Biochemist: A valine near the end of a target helix sits in the middle of this site, just before a loop rich in hydrophobic residues. The protein is a DUF19 domain-containing protein from Araneoidea, possibly just one domain of it, and the design is an 85-residue minibinder.

Target: MSQSTPQTQLVTMTKDELIEIVNCIAQSKNQKMCDRFKACDMMMPEQVRMAQVKCEQTITPNQKGQCNENERLYPSNEVISQIFDCITGNTIKLNAEENKKMVEFETCVRSLYVGNCKLPVLAKQ

Starting binder: SEAEEALRRRIERFYRRLRRVARFFMDEEPSESYDDDERKLLLKAVPAFFKIVKYGPRMPPEELRRLERELEGLISRLEERMRRQ

In silico complex, binder last:
Amino acid sequence: MSQSTPQTQLVTMTKDELIEIVNCIAQSKNQKMCDRFKACDMMMPEQVRMAQVKCEQTITPNQKGQCNENERLYPSNEVISQIFDCITGNTIKLNAEENKKMVEFETCVRSLYVGNCKLPVLAKQ
Amino acid sequence: SEAEEALRRRIERFYRRLRRVARFFMDEEPSESYDDDERKLLLKAVPAFFKIVKYGPRMPPEELRRLERELEGLISRLEERMRRQ
Repeated sequence: MSQSTPQTQLVTMTKDELIEIVNCIAQSKNQKMCDRFKACDMMMPEQVRMAQVKCEQTITPNQKGQCNENERLYPSNEVISQIFDCITGNTIKLNAEENKKMVEFETCVRSLYVGNCKLPVLAKQ
Repeated sequence: SEAEEALRRRIERFYRRLRRVARFFMDEEPSESYDDDERKLLLKAVPAFFKIVKYGPRMPPEELRRLERELEGLISRLEERMRRQ
């Protein structure tokens, strides 16, 4: 039986925006930046963090959290998307306190993005 | 359009300034929470910046002006704190 429309855990950003941010971090070849991203993950409410651990173990069991010349934090945007959908499917509606923690997480990763990535919206095409 | 280019230039100026303060306060010893004053300012400035980037072209002009003033104030406070370090 399929679920009803799933609710996203994100509050201030879209899935596509999160994938863009995570992809920039994952391909940075900068272990310190990737470690900072994992530190941002710790800001998320326990429900979401537990879902993340489960989903990552299922979808990318062999990933070691490395960001260097030979390895990305996540191998592709497809994998990032699959993990996101898995987390969404394994979390229930967030309460007000949990939403506040998600906003802090979203600000944390956006701060990393601003400091280290190009804003594609401002790129002239 | 002329209006779109003007907004893009203002966004680019905000971006360069915000990038600098974000790197300064987040780079050395990242916190897993936003307890200190500078990170609390980032907690307000970063969402305001992204709202302007994503919605600025279609936002009512008075709302856009208010957000830009708010962002300017937050960035200026962060820049002052950076200079005092």

How do they fit together?

Structural biologist: The binder's two helices flank that valine, the target's V114, and the loop joining them reaches the target's R36. Every structure and change in binding here is a computational prediction, not an observation. Each round alters the baseline, the best design so far.

Biochemist: What does V53A do in the binder's second helix?

Structural biologist: The predicted effect is negative. V53 rests against the target's V121, whereas alanine only grazes V121 and L122. The binder's K54 also loses its salt bridge to the target's E17. Alanine is probably too small to support this hydrophobic edge.

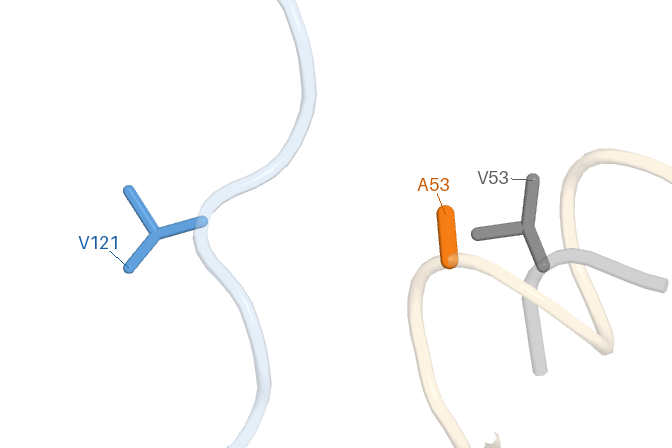
V53A beside the target's V121, with the old side chain gray, the new one orange and target residues blue. Here and below, any dashes link polar atoms that lie close in one sampled model; the description keeps to bonds found in a majority of the models.

Biochemist: And R23I with E28N?

Structural biologist: That variant is predicted to bind more weakly. In the first helix, R23 hydrogen-bonds to the target's G115 backbone and to N116, which an isoleucine side chain cannot do. E28, in the loop, only brushes the target's K32 and R36. The variant has no reliable placement, so its new contacts are unknown.

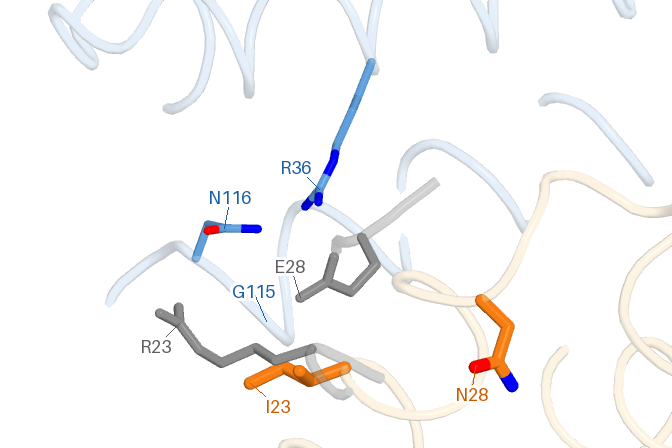
R23I and E28N with the target's R36, G115 and N116.

Biochemist: What about D27E and V46Q?

Structural biologist: The predicted effect is strongly negative. The loop's D27 forms a salt bridge with the target's R36, and V46, in the second helix, lies against the target's T107 and R110. Glutamate lengthens the acid, while glutamine puts a polar group into a close-fitting spot. Either could be responsible, and the modelled complex is too uncertain to say.

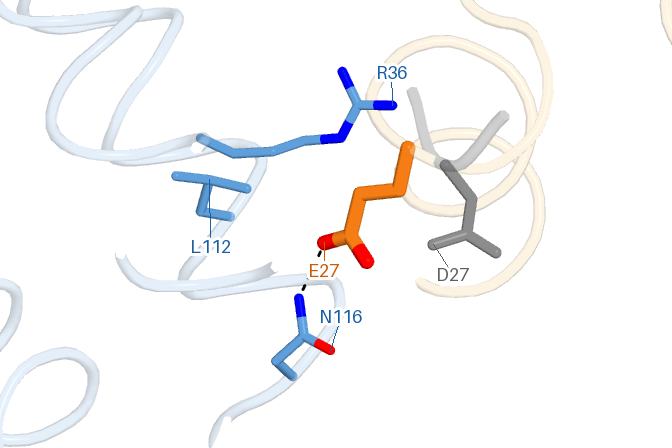
D27E near the target's R36, L112 and N116.

Biochemist: Suppose the substitution is D27A alone.

Structural biologist: Predicted binding is essentially unchanged. Alanine gives up the salt bridge and side-chain packing with the target's R36 but keeps the backbone hydrogen bond. The charge pair seems dispensable, perhaps because water competes for it. The baseline keeps D27.

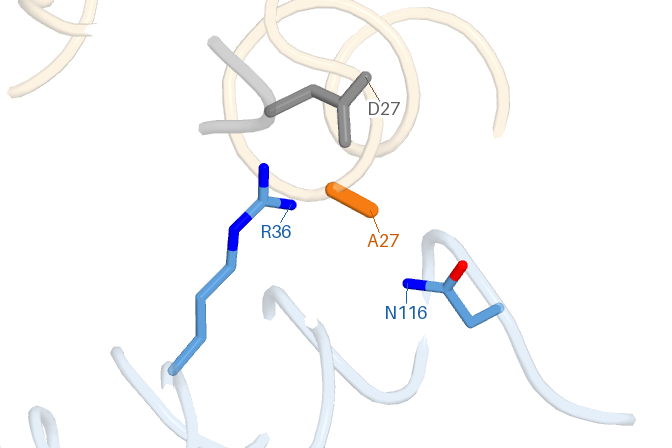
D27A with the target's R36 and N116.

Biochemist: How does Y15E fare in the first helix?

Structural biologist: It is predicted to bind more weakly. Y15 covers the target's V114 and L119 and hydrogen-bonds to the C117 backbone. Glutamate keeps only the L119 contact, and the binder's R19, R23 and D27 lose hydrogen bonds too. A charged group is probably a poor replacement for a ring on this greasy patch.

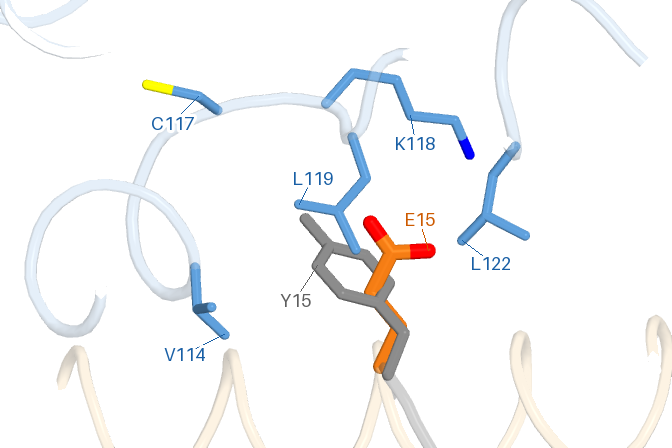
Y15E among the target's V114, C117, K118, L119 and L122.

Biochemist: Next come I11T and K54L.

Structural biologist: Together they have a negative predicted effect. I11, in the first helix, touches the target's L122, and K54, in the second, pairs with the target's E17. Threonine is less hydrophobic and leucine has no charge, so both interactions could suffer, but the prediction settles on no clear arrangement.

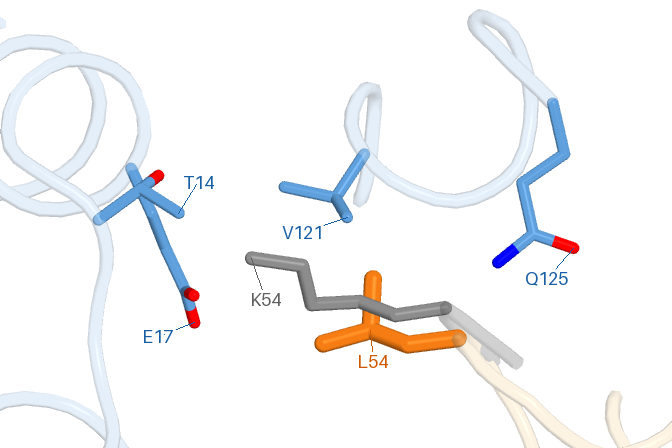
K54L near the target's T14, E17, V121 and Q125.

Biochemist: What happens with E32D and L42A?

Structural biologist: Weaker binding is predicted. The binder's loop residue E32 grazes the target's M42 and M43, and aspartate makes no lasting contact. Position 42, in the binder's second helix, skims the target's T107 either way. Elsewhere, hydrogen bonds from the binder's R19 and R23 disappear while other polar contacts form. Such marginal changes don't clearly explain the result.

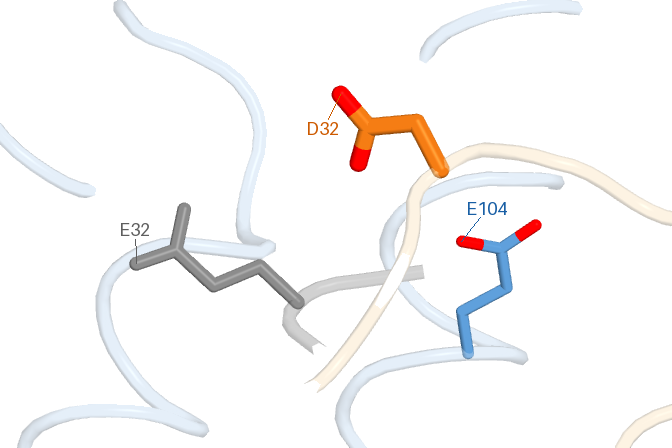
E32D near the target's E104, with the old binder laid onto the new pose.

Biochemist: And R8I combined with F50V?

Structural biologist: This pair is predicted to bind much more weakly, with no dependable docking. R8, early in the first helix, hardly reaches the target's L122 and K124. F50, in the second, presses against the target's R110, V114 and L119. Shrinking that central ring is the likelier cause, though the pair cannot prove it.

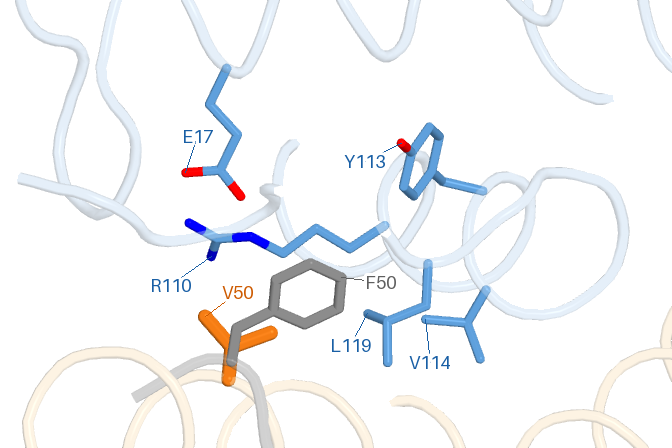
F50V with the target's E17, R110, Y113, V114 and L119.

Biochemist: What does R23N do by itself?

Structural biologist: Its predicted effect is negative, and its position on the target is uncertain. Asparagine can hydrogen-bond, but it is neutral and much shorter than arginine. Along with the isoleucine variant, this suggests that meeting the target's G115 and N116 takes a long polar side chain.

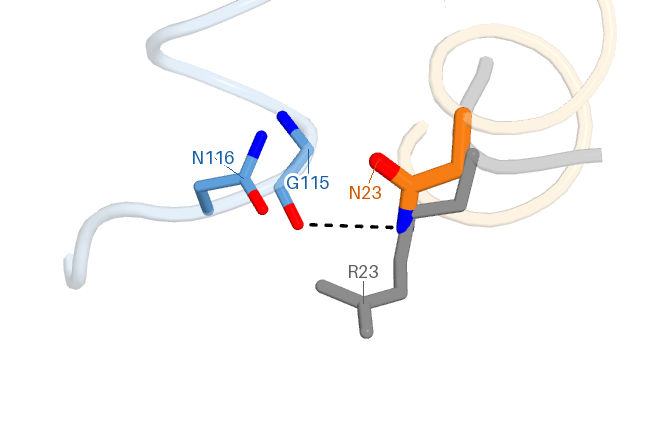
R23N beside the target's G115 and N116.

Biochemist: How about F49K and K54R, both in the second helix?

Structural biologist: Far weaker binding is predicted. F49 lies against the target's L119, where lysine would bring a charge to a hydrophobic surface. Arginine at 54 could in principle still pair with the target's E17. That makes F49K more suspect, but there is no trustworthy structure to check.

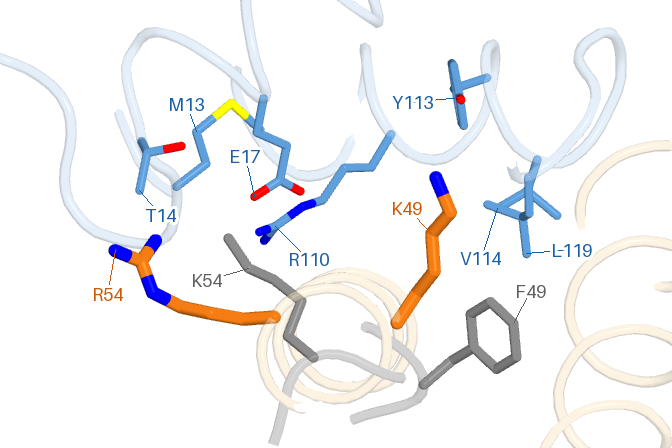
F49K and K54R near the target's E17, R110, V114 and L119, with the variant laid onto the earlier design's pose.

Biochemist: What comes of Y15F, D36Q and R39Y?

Structural biologist: The predicted effect is positive, and all three enter the baseline. Without the hydroxyl, F15 loses the hydrogen bond to the target's C117, yet it keeps V114 and L119 and adds K118 and P120. The binder's F49 and F50 now reach the target's P120 too. In the second helix, position 36 stays clear of the target, and Y39 newly brushes the target's C108. The binder's D27 salt bridge and R23's bond to the target's N116 are lost. Better aromatic packing plausibly outweighs that, though no single substitution can take the credit.

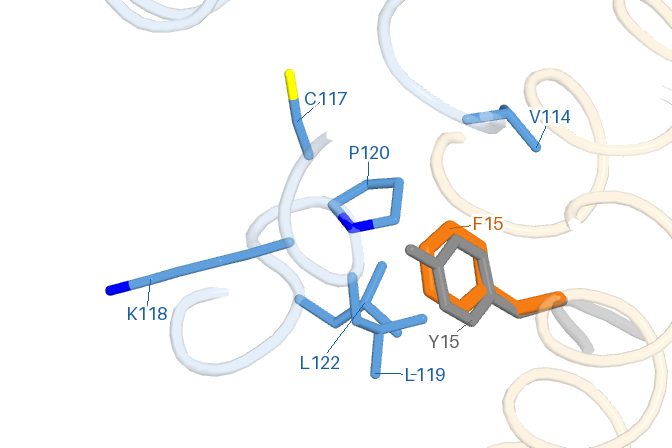
Y15F among the target's V114, C117, K118, L119, P120 and L122.

Biochemist: On that baseline, what about F50M?

Structural biologist: It is predicted to bind more weakly. F50 contacts the target's R110, V114 and P120, while methionine holds no steady contact, and the binder's F15 and F49 lose P120 as well. Hydrophobicity alone seems insufficient; a broad, rigid ring may hold this cluster together.

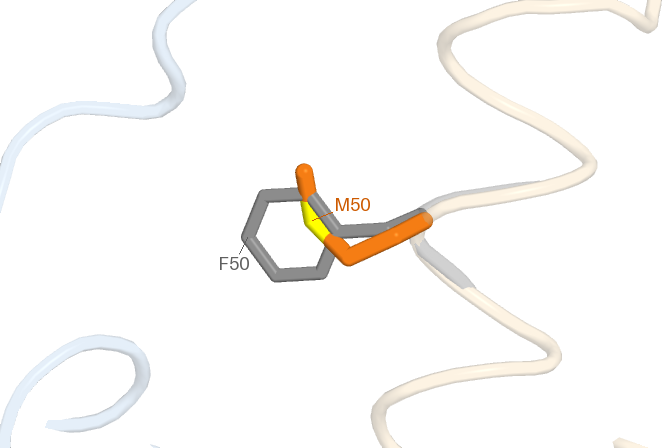
F50M, with the old binder laid onto the new pose and no target residue close enough to be drawn.

Biochemist: And A22V in the first helix?

Structural biologist: This one is predicted to bind more tightly and becomes the baseline. Alanine scarcely reaches the target's S111 and V114, whereas valine sits against both, probably filling spare room. The binder's F50 also gains contact with the target's E17, although its M26, V46 and F49 give up some packing.

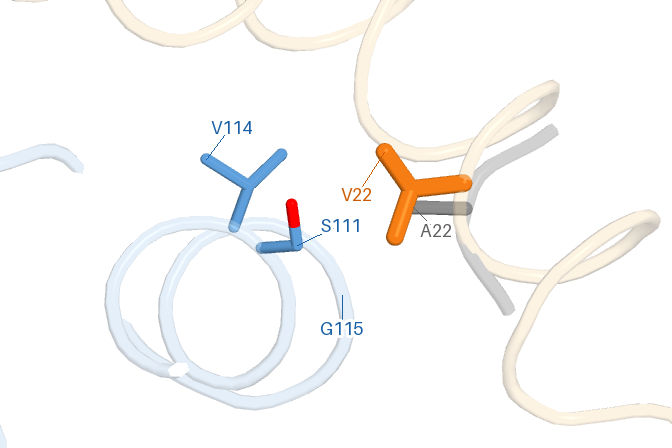
A22V beside the target's S111, V114 and G115.

Biochemist: What do R19I and V46I do?

Structural biologist: Their predicted effect is strongly negative. From the first helix, R19 hydrogen-bonds to the target's backbone at V114 and C117; isoleucine merely rests on V114. I46 broadens its contact from the target's R110 to T107 and S111, but the binder's F49 and F50 lose the target's P120. Lost backbone bonds are a plausible cause, though the extra bulk at 46 may contribute.

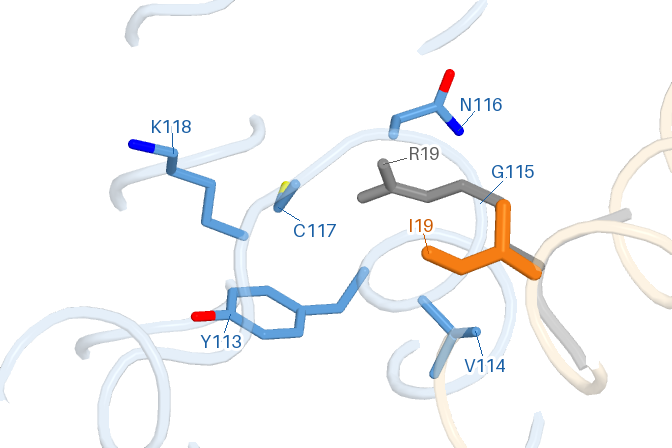
R19I with the target's stretch from Y113 to K118.

Biochemist: How does F15E compare with the baseline?

Structural biologist: It is predicted to bind much more weakly. The ring spans the target's V114, K118, L119 and P120, and glutamate retains just L119. The binder's V22 also slips off the target's V114. This echoes Y15E and points again to a need for a large nonpolar face.

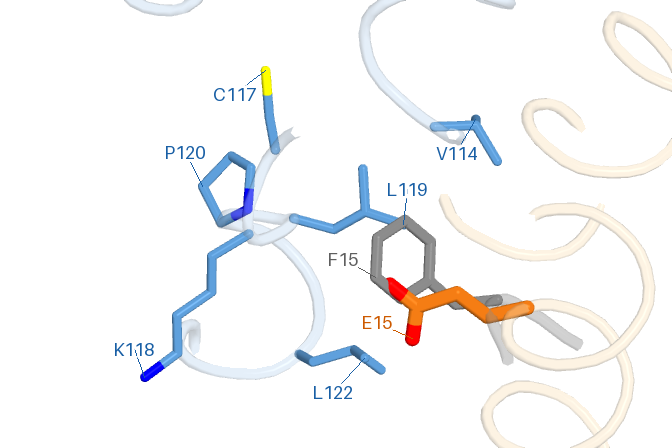
F15E among the target's V114, C117, K118, L119, P120 and L122.

Biochemist: Take R8E, L18I and M26F, all in the first helix.

Structural biologist: The predicted effect is negative. E8 gains a contact with the target's L122, and I18 touches the target's V114 as leucine does. F26 trades methionine's packing against the target's S111 for a backbone hydrogen bond to its R36. The binder's V22 loses contact with V114, which may matter, but the cause can't be assigned.

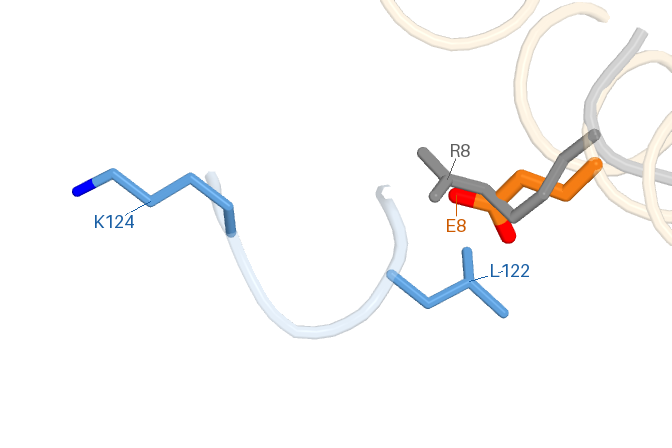
R8E near the target's L122 and K124.

Biochemist: And M26L with P47A?

Structural biologist: Tighter binding is predicted, so both join the baseline. L26 likewise exchanges the target's S111 for a backbone bond to R36; since F26 does too, that exchange alone can't explain the gain. Position 47 only skims the target's T107 before and after, but replacing proline may steady the second helix. There, V46 gains the target's S111, and K54 regains its salt bridge to the target's E17, albeit near the like-charged R110. Either substitution could account for the improvement.

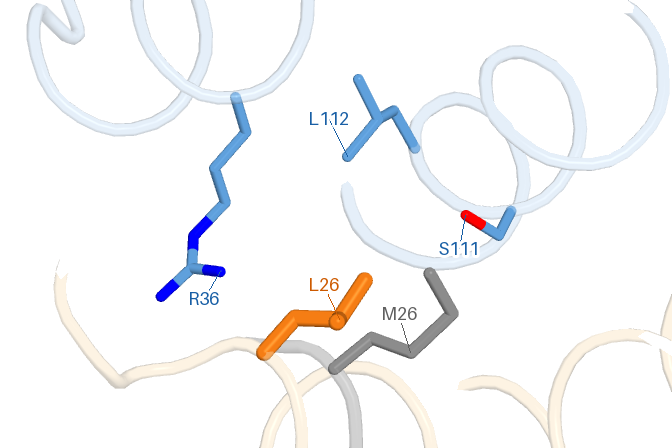
M26L with the target's R36, S111 and L112.

Biochemist: What about V22D, V46R and R58Y?

Structural biologist: The predicted effect is strongly negative, and no credible complex emerges. V22 now lies against the target's G115, V46 against T107, R110 and S111, and R58, in the second helix, against Q125. Two snug valines become charged, with the arginine beside the target's own R110. That looks costly, though the three effects can't be separated.

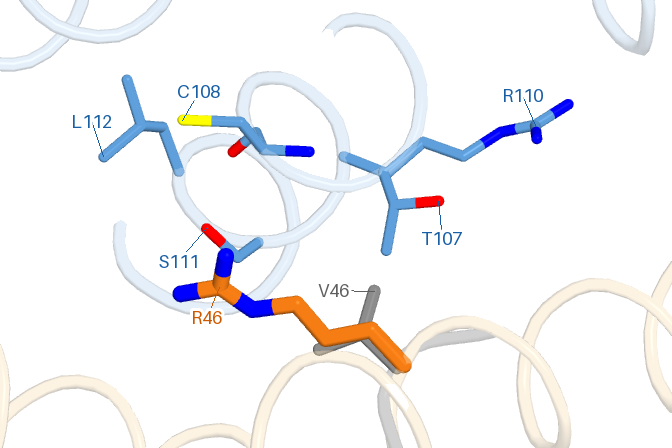
V46R near the target's T107, C108, R110, S111 and L112, with the variant laid onto the earlier design's pose.

Biochemist: Which design comes out best overall?

Structural biologist: The one carrying Y15F, A22V, M26L, D36Q, R39Y and P47A. It is predicted to bind much more tightly than the start, with a confidently modelled interface.

Final binder: SEAEEALRRRIERFFRRLRRVVRFFLDEEPSESYDQDEYKLLLKAVAAFFKIVKYGPRMPPEELRRLERELEGLISRLEERMRRQ

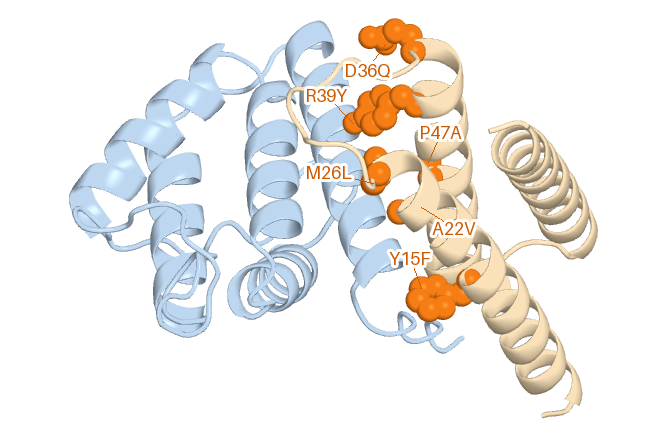
The whole final complex, with the target pale blue, the binder pale orange and side chains that differ from the start as orange spheres.

Biochemist: So what does this target want from a binder?

Structural biologist: The predictions favor hydrophobic cover over the target's V114, L119 and P120: phenylalanines at binder positions 15 and 50, with valine at 22 and 53, and probably a ring at 49. They favor arginines at 19 and 23, which reach the target's backbone from V114 to C117, although the evidence for 19 comes from a paired substitution. The target's R36 can be met through the binder's backbone, with no need for an acid at 27. Leucine at 26 and alanine at 47 are favored as a pair. Valine at 46 is the cautious choice, since every replacement fares badly, though always alongside other changes. The things to avoid are charges in the hydrophobic center, a smaller or more flexible side chain at 50, alanine at 53 and shortened replacements for those arginines.